# Shaping a minibinder for an octopus SCP domain

The target was an SCP domain-containing protein from Octopus bimaculoides.

Target sequence: MCHCSFLIGSLSDTEEYYMVSAHNTLRRRTNKQELKWSPYLSRWANYIIRCDEEYPGPRSAYTNFGKLFTSDRDKDQVLRVGNRKWYRRNCAVYHVVFQWGNEGYDVTRELQTGCRTPSDRDTCNHNTNIMADDIENVGCAALDCLNFKQLTCIYK

Starting binder sequence: KTMLEQLLDIVQERLKTKSQLETFKELVEDELKKANDKDKPTYKEVLKEIDKQIAKKDKSGDDDDN

This is the structural model for those sequences.
Amino acid sequence: MCHCSFLIGSLSDTEEYYMVSAHNTLRRRTNKQELKWSPYLSRWANYIIRCDEEYPGPRSAYTNFGKLFTSDRDKDQVLRVGNRKWYRRNCAVYHVVFQWGNEGYDVTRELQTGCRTPSDRDTCNHNTNIMADDIENVGCAALDCLNFKQLTCIYK
Amino acid sequence: KTMLEQLLDIVQERLKTKSQLETFKELVEDELKKANDKDKPTYKEVLKEIDKQIAKKDKSGDDDDN
Repeated sequence: MCHCSFLIGSLSDTEEYYMVSAHNTLRRRTNKQELKWSPYLSRWANYIIRCDEEYPGPRSAYTNFGKLFTSDRDKDQVLRVGNRKWYRRNCAVYHVVFQWGNEGYDVTRELQTGCRTPSDRDTCNHNTNIMADDIENVGCAALDCLNFKQLTCIYK
Repeated sequence: KTMLEQLLDIVQERLKTKSQLETFKELVEDELKKANDKDKPTYKEVLKEIDKQIAKKDKSGDDDDN
């Protein structure tokens, strides 16, 4: 229910809820103000999301692009969930948000060990955007591509 | 590509229906209201192209007897 194979990138209400919840789980970990879902940013994300190129969000905003690659095993699980208990409700794309938010984070130590210097920024750009102090809103779109799911989130 | 070139590409090549164009027009109008003087020309040009594309859709929709 979380995903349609060639929709234009719209998220269901359930996917929207998990997307906001994932971001706010990460932001609460560092005592940041919670984000609200923005239909405005979601519509912008919908119009820019592509499988082959990254187009900009509004200039006054931050944008994250991410991919969730499905392995044959993962794809088979999703495709073989013919009954309801095999259908993963996780709406897989919000797992990308956790991948972003854990950039440079050592889960065992429960602390940020990377992304502390300019040389780390290429691997941490997504977490930096999620944790920005000057944002109040998030909107996202997802798109099914040949061998991955694309996620675009815009923060303002 | 510049932001202008990317936004024009979206308007010219990705937005296929009048409804999509009108929705994107609203988004760009909102950005224009917030834009600094440096960015205003970009958004104004995008809006002109959106209106051109909407006019094309209106013509196509009326082509039976236009």

Every structure here, and every verdict on whether binding rose, fell or held steady, came from computation rather than measurement.

## The target's R59, K156 and Y55

We began with Y43->Q, in the binder's third helix, where the tyrosine only grazed the target's R59. The predicted effect was strongly negative, and the variant could not be placed on the target with confidence. So light a contact hardly explained the loss, though the ring may have supported the binder's own fold. The starting design remained the running best.

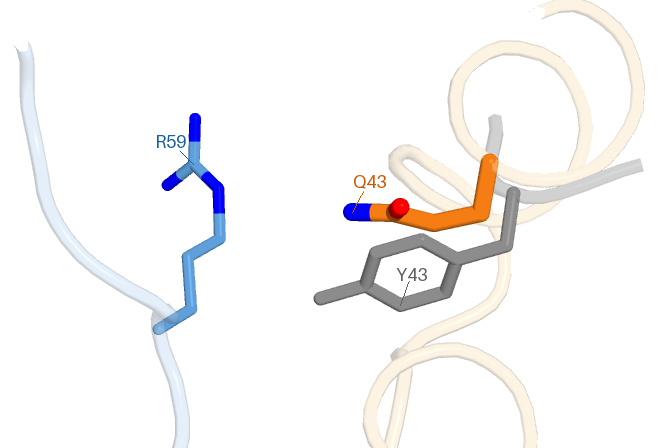
Y43->Q beside the target's R59, with the old side chain in gray, the new one in orange and target residues in blue. The close-ups each come from a single predicted structure, whose polar contacts are dashed; the discussion ignores those that don't recur across predictions.

Step two was K34->E, in the second helix. The lysine sat close to another positive charge, the target's K156. Here the predicted effect was positive, and the variant became the running best. E34 formed a salt bridge with K156, so the likely reason was that repulsion had turned into attraction. Elsewhere, the binder's Q20 gained a backbone hydrogen bond to the target's Y47, while its R14 lost one to the backbone of the target's N46.

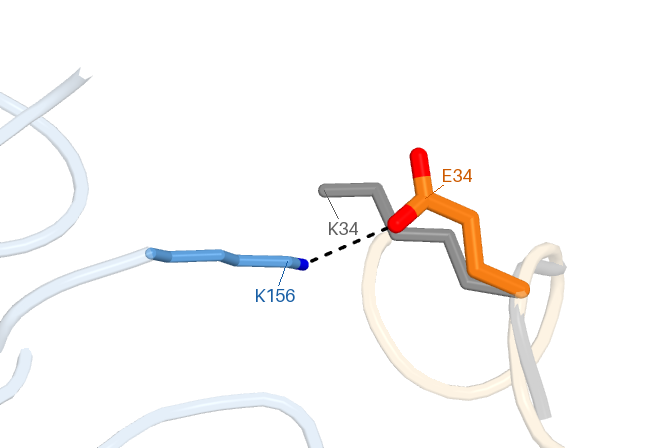
K34->E next to the target's K156.

In step three, Q6->E replaced a first-helix glutamine that rested against the target's Y55. The mutation had a strongly negative predicted effect, left no reliable binding arrangement, and was dropped. The two side chains are nearly the same shape, so the site may have depended on the neutral amide, which glutamate traded for a charge near the target's acidic E53 and E54.

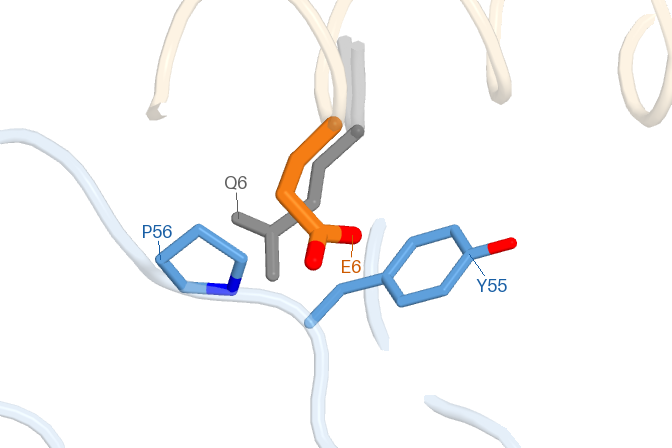
Q6->E with the target's Y55 and P56.

## Around the target's Y40 and W44

Step four paired L7->D with L27->S. L7, in the first helix, just brushed the target's W44. L27, in the second, nestled among the target's Y40, R43, W44 and Y47, and made a backbone hydrogen bond to Y40. Together they were predicted to have a strongly negative effect, with no trustworthy model of the complex. Small polar side chains probably filled this largely aromatic surface poorly, although neither mutation could be blamed individually.

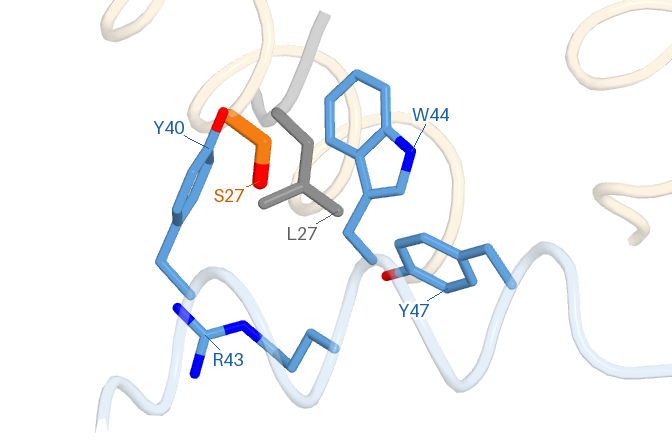
L27->S among the target's Y40, R43, W44 and Y47.

Next, still working from the K34->E design, came Q6->M with V28->A. Q6 lay against the target's Y55, and V28, in the second helix, against its W44. The predicted effect was again strongly negative, and the binder's position became uncertain. Methionine lacked the amide and alanine offered the tryptophan less surface; either change, or both, could have been responsible.

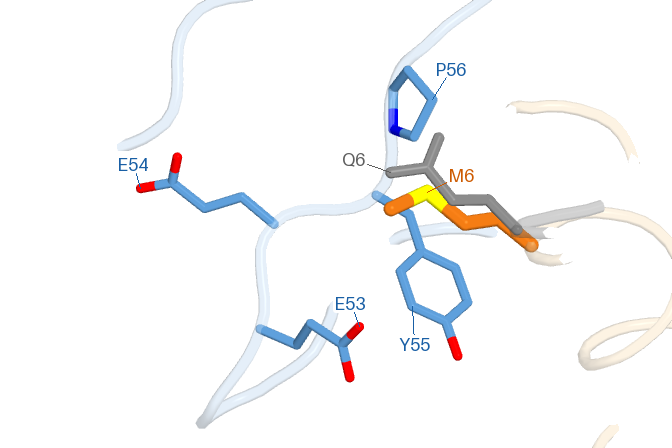
Q6->M near the target's E53, E54, Y55 and P56.

Step six combined Q6->E, at the contact with the target's Y55, with L27->F, at the leucine lodged between its Y40, R43, W44 and Y47. For this pair the prediction was a strongly negative effect, without a credible docked structure. Since Q6->E had done as much alone, we learned little about phenylalanine.

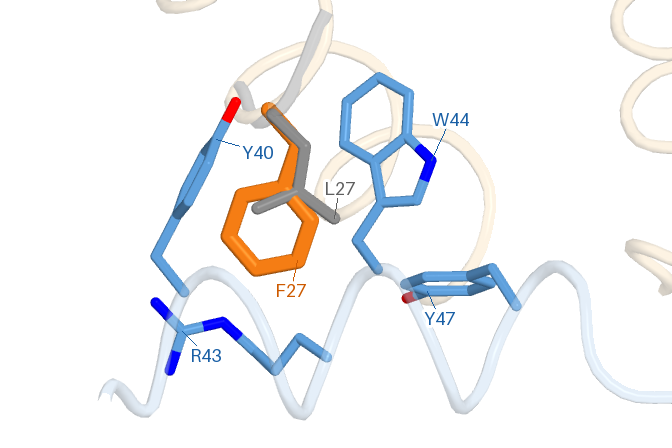
L27->F laid onto the earlier design's pose, with the target's Y40, R43, W44 and Y47.

Step seven joined V28->A to E34->Y, altering the valine on the target's W44 and the glutamate paired with its K156. The predicted effect proved strongly negative, and no dependable complex emerged. Tyrosine could not supply the charge for a salt bridge, and alanine presumably covered less of W44, but their shares could not be separated. The running best still carried only K34->E.

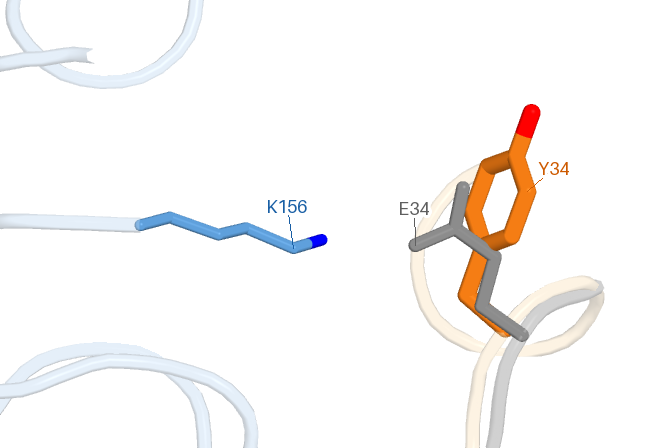
E34->Y laid onto the earlier design's pose, beside the target's K156.

## Along the target's Y47, R50 and Y55

Step eight brought D9->E and K16->R. In the running best, D9 of the first helix made a salt bridge with the target's R50 and a hydrogen bond to its Y55; K16, in a loop, had no lasting target contact. The predicted effect was negative, and both mutations were set aside.

E9 kept the hydrogen bond, but lost the salt bridge and came near the like-charged E53 of the target, while R16 stayed out of contact. The binder's M3 and Q6 picked up contacts with the target's P56, and Q6 bonded to the backbone of its E54, but the binder's K1, Q20 and L27 lost hydrogen bonds. The longer acid may have carried its charge to the wrong neighbor, though it was not tested alone.

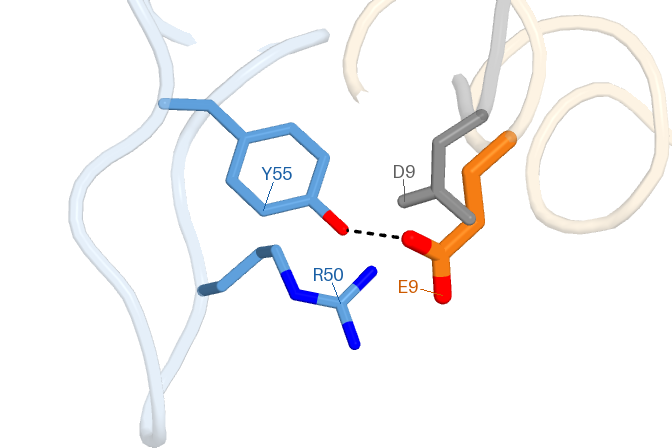
D9->E with the target's R50 and Y55.

Step nine made I10->V and D30->E. I10, in the first helix, leaned on the target's I48 and Y55, and D30, in the second, on its Y40. This pair had a positive predicted effect and joined K34->E in the running best. Both new residues kept the same partners. The binder's F24 now also reached the target's W44, and its Q20 exchanged the backbone hydrogen bond to Y47 for packing against that residue. The helices may have settled more snugly, but neither mutation could claim the credit alone.

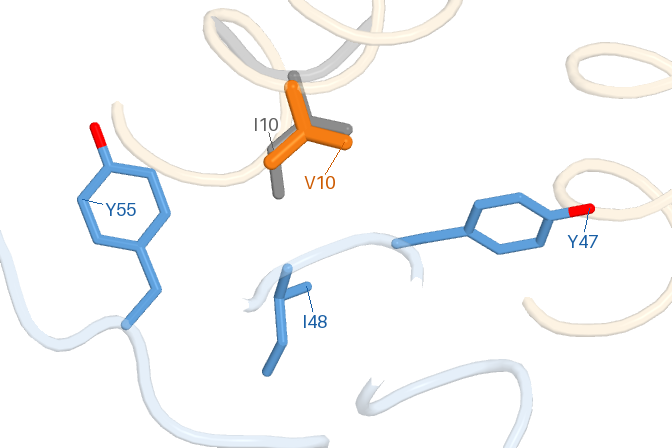
I10->V with the target's Y47, I48 and Y55.

Then came R14->T, at the end of the first helix, where the arginine hydrogen-bonded to the backbone of the target's Y47 and I49. The predicted effect was neutral, so the running best kept R14. Threonine hydrogen-bonded to the target's R50 instead, and one polar attachment apparently made up for the other.

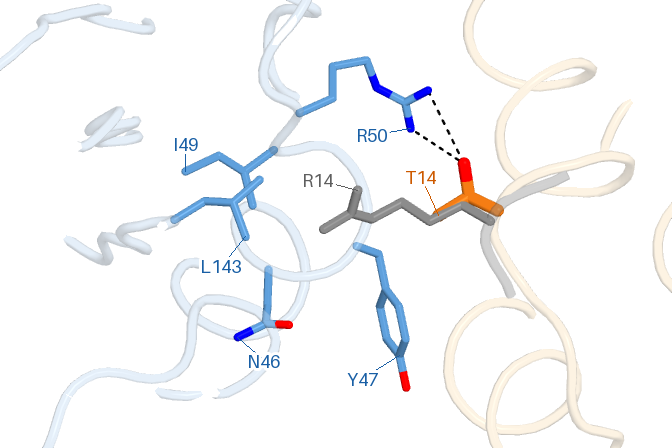
R14->T near the target's N46, Y47, I49, R50 and L143.

## The target's W44 and Y55

Step eleven, L27->W, changed only the leucine seated among the target's Y40, R43, W44 and Y47. A strongly negative effect was predicted, and the binder no longer had a well-defined position. Tryptophan was probably too bulky. Taken with the less clear-cut serine and phenylalanine variants, this suggested a site fitted to the size and shape of leucine.

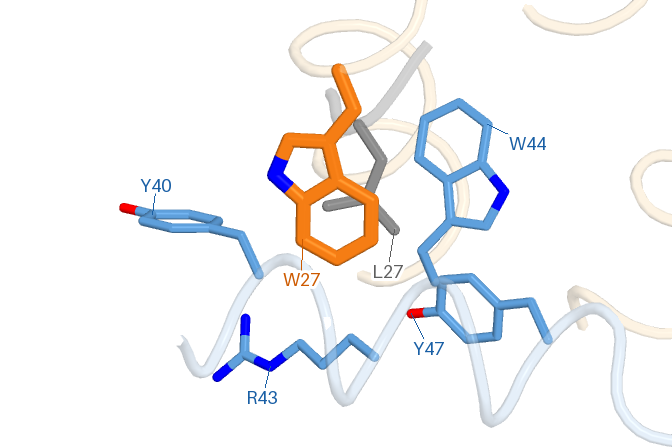
L27->W among the target's Y40, R43, W44 and Y47.

One position along, V28->I added a carbon to the valine touching the target's W44. Its predicted effect was negative, and valine stayed. I28 still met W44, but the binder's V10 lost contact with the target's I48. The extra bulk may have nudged the helices out of place. Both variants with alanine here had also fared badly, hinting at a narrow size preference, though each had carried a second mutation.

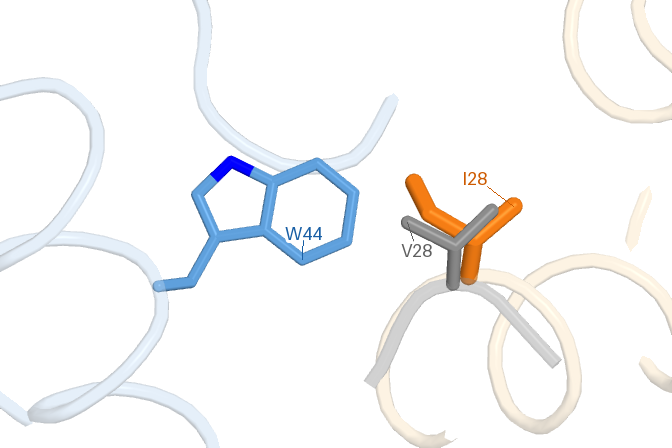
V28->I against the target's W44.

Step thirteen repeated Q6->E, now in the running best with V10 and E30, where the glutamine still rested on the target's Y55. As before, the predicted effect was strongly negative, with no convincing placement of the binder. The apparent need for glutamine had survived the changes around it.

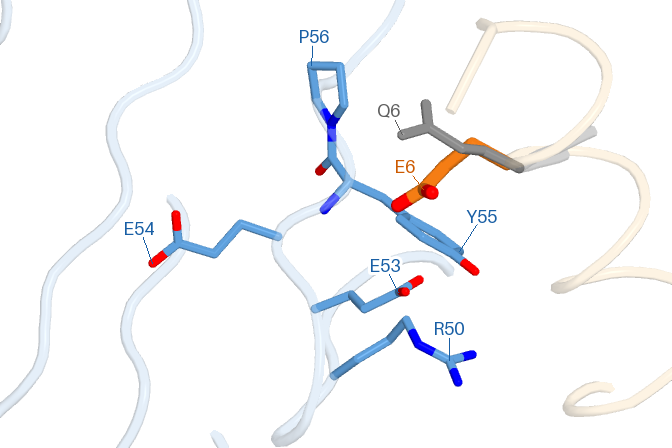
Q6->E laid onto the earlier design's pose, with the target's R50, E53, E54, Y55 and P56.

## The target's loop from P56 to S60, and its neighboring helix

Step fourteen was M3->Y, near the start of the first helix, where methionine lay against the target's R59. The predicted effect came out positive, and Y3 entered the running best. The tyrosine kept the R59 contact, spread over the target's P56 and G57, and hydrogen-bonded to the G57 backbone. Glycine leaves its backbone exposed, which probably suited a flat ring with a polar tip.

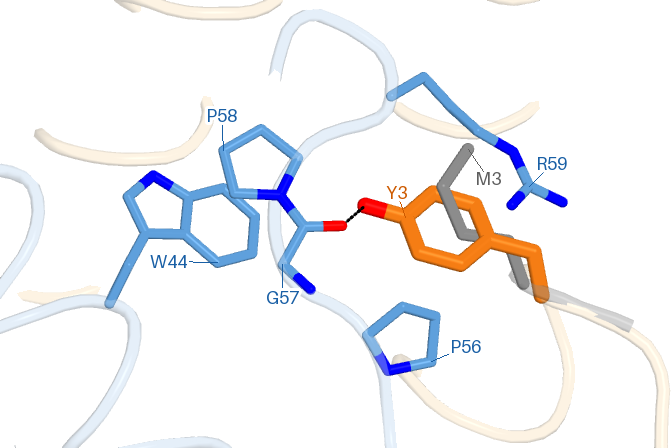
M3->Y with the target's W44, P56, G57, P58 and R59.

Step fifteen introduced E31->P and D39->P. E31, in the second helix, hydrogen-bonded to the target's Y40 and S60, pressed against Y40, W44 and P58, and formed a salt bridge with K156. D39, in the third helix, touched the target's R59. The prediction was a strongly negative effect, with no believable complex, and the pair was discarded. Proline cannot make those polar side-chain contacts and tends to disrupt helices, so both interface and fold may have suffered.

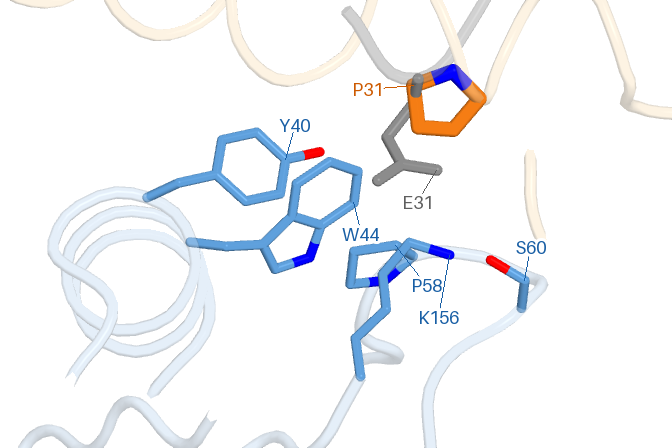
E31->P with the target's Y40, W44, P58, S60 and K156.

In step sixteen, T23->Y replaced a second-helix threonine that sat against the target's Y47. The predicted effect was essentially nil, and T23 was retained. Y23 reached the target's R43 as well as Y47, but the binder's L7 lost touch with W44, and its R14 lost the hydrogen bond to the Y47 backbone. Gains and losses seemed to cancel.

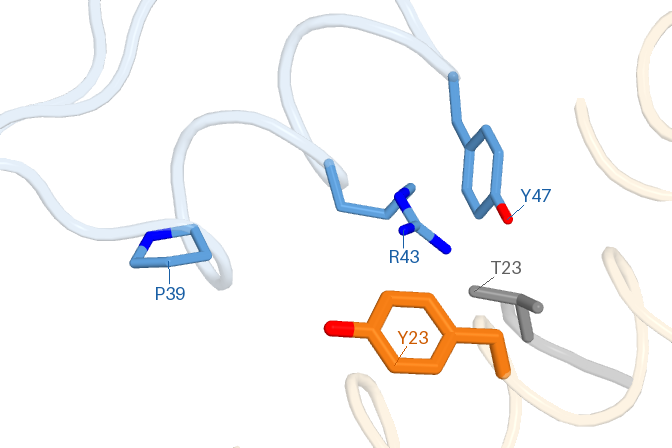
T23->Y near the target's P39, R43 and Y47.

Step seventeen, Y3->Q, replaced the tyrosine that covered the target's P56, G57 and R59 and bonded to the G57 backbone. The effect was predicted to be negative, so Y3 stayed. Glutamine preserved the hydrogen bond and the R59 contact, but not the packing on P56 and G57. Methionine had lacked that packing too, suggesting that the ring's coverage of the loop was what set tyrosine apart.

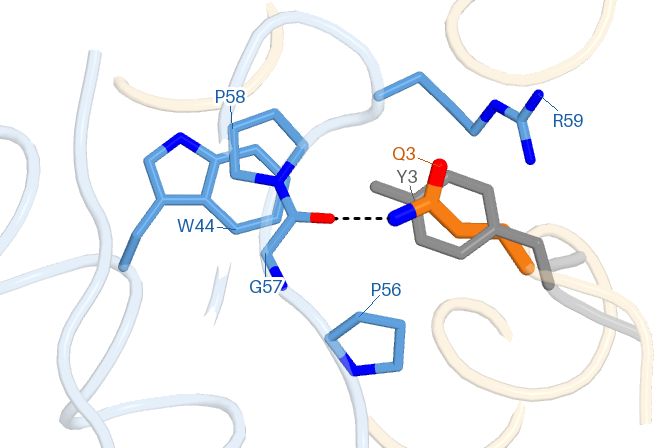
Y3->Q with the target's W44, P56, G57, P58 and R59.

## What the predictions favored

The best design overall came from step fourteen and carried M3->Y, I10->V, D30->E and K34->E. Their combined predicted effect relative to the start was strongly positive, and the interface was modelled with confidence.

Final binder sequence: KTYLEQLLDVVQERLKTKSQLETFKELVEEELKEANDKDKPTYKEVLKEIDKQIAKKDKSGDDDDN

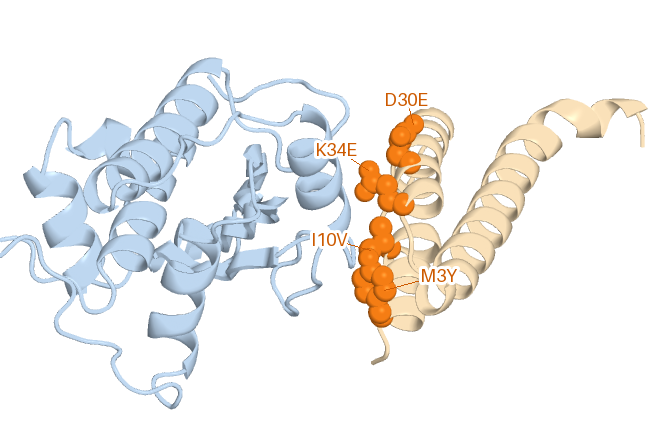
The final complex, with the target in pale blue, the binder in pale orange and the side chains that differ from the start as orange spheres.

The predictions favored closely fitted hydrophobic side chains on the target's Y40, W44 and Y47: leucine at binder position 27 and valine at 28, with L7 and F24 alongside. Along the target's Y55 and the loop beyond, they favored tyrosine at binder position 3 and neutral glutamine at 6. The binder's Y43 was also worth keeping, despite its modest contact. V10 and E30 were favored as a pair, while positions 14 and 23 each tolerated a very different residue.

Around that core, the modelled binder met the target's positive charges with acids: E31 and E34 at K156, and the short D9 at R50. The changes to avoid, by these predictions, were a positive charge facing K156, glutamate at binder position 6, extra bulk at 27 or 28, and the loss of the ring at 3 or 43. Shrinking the hydrophobic core and putting proline in the helices also looked unfavorable, though only combined mutations tested them.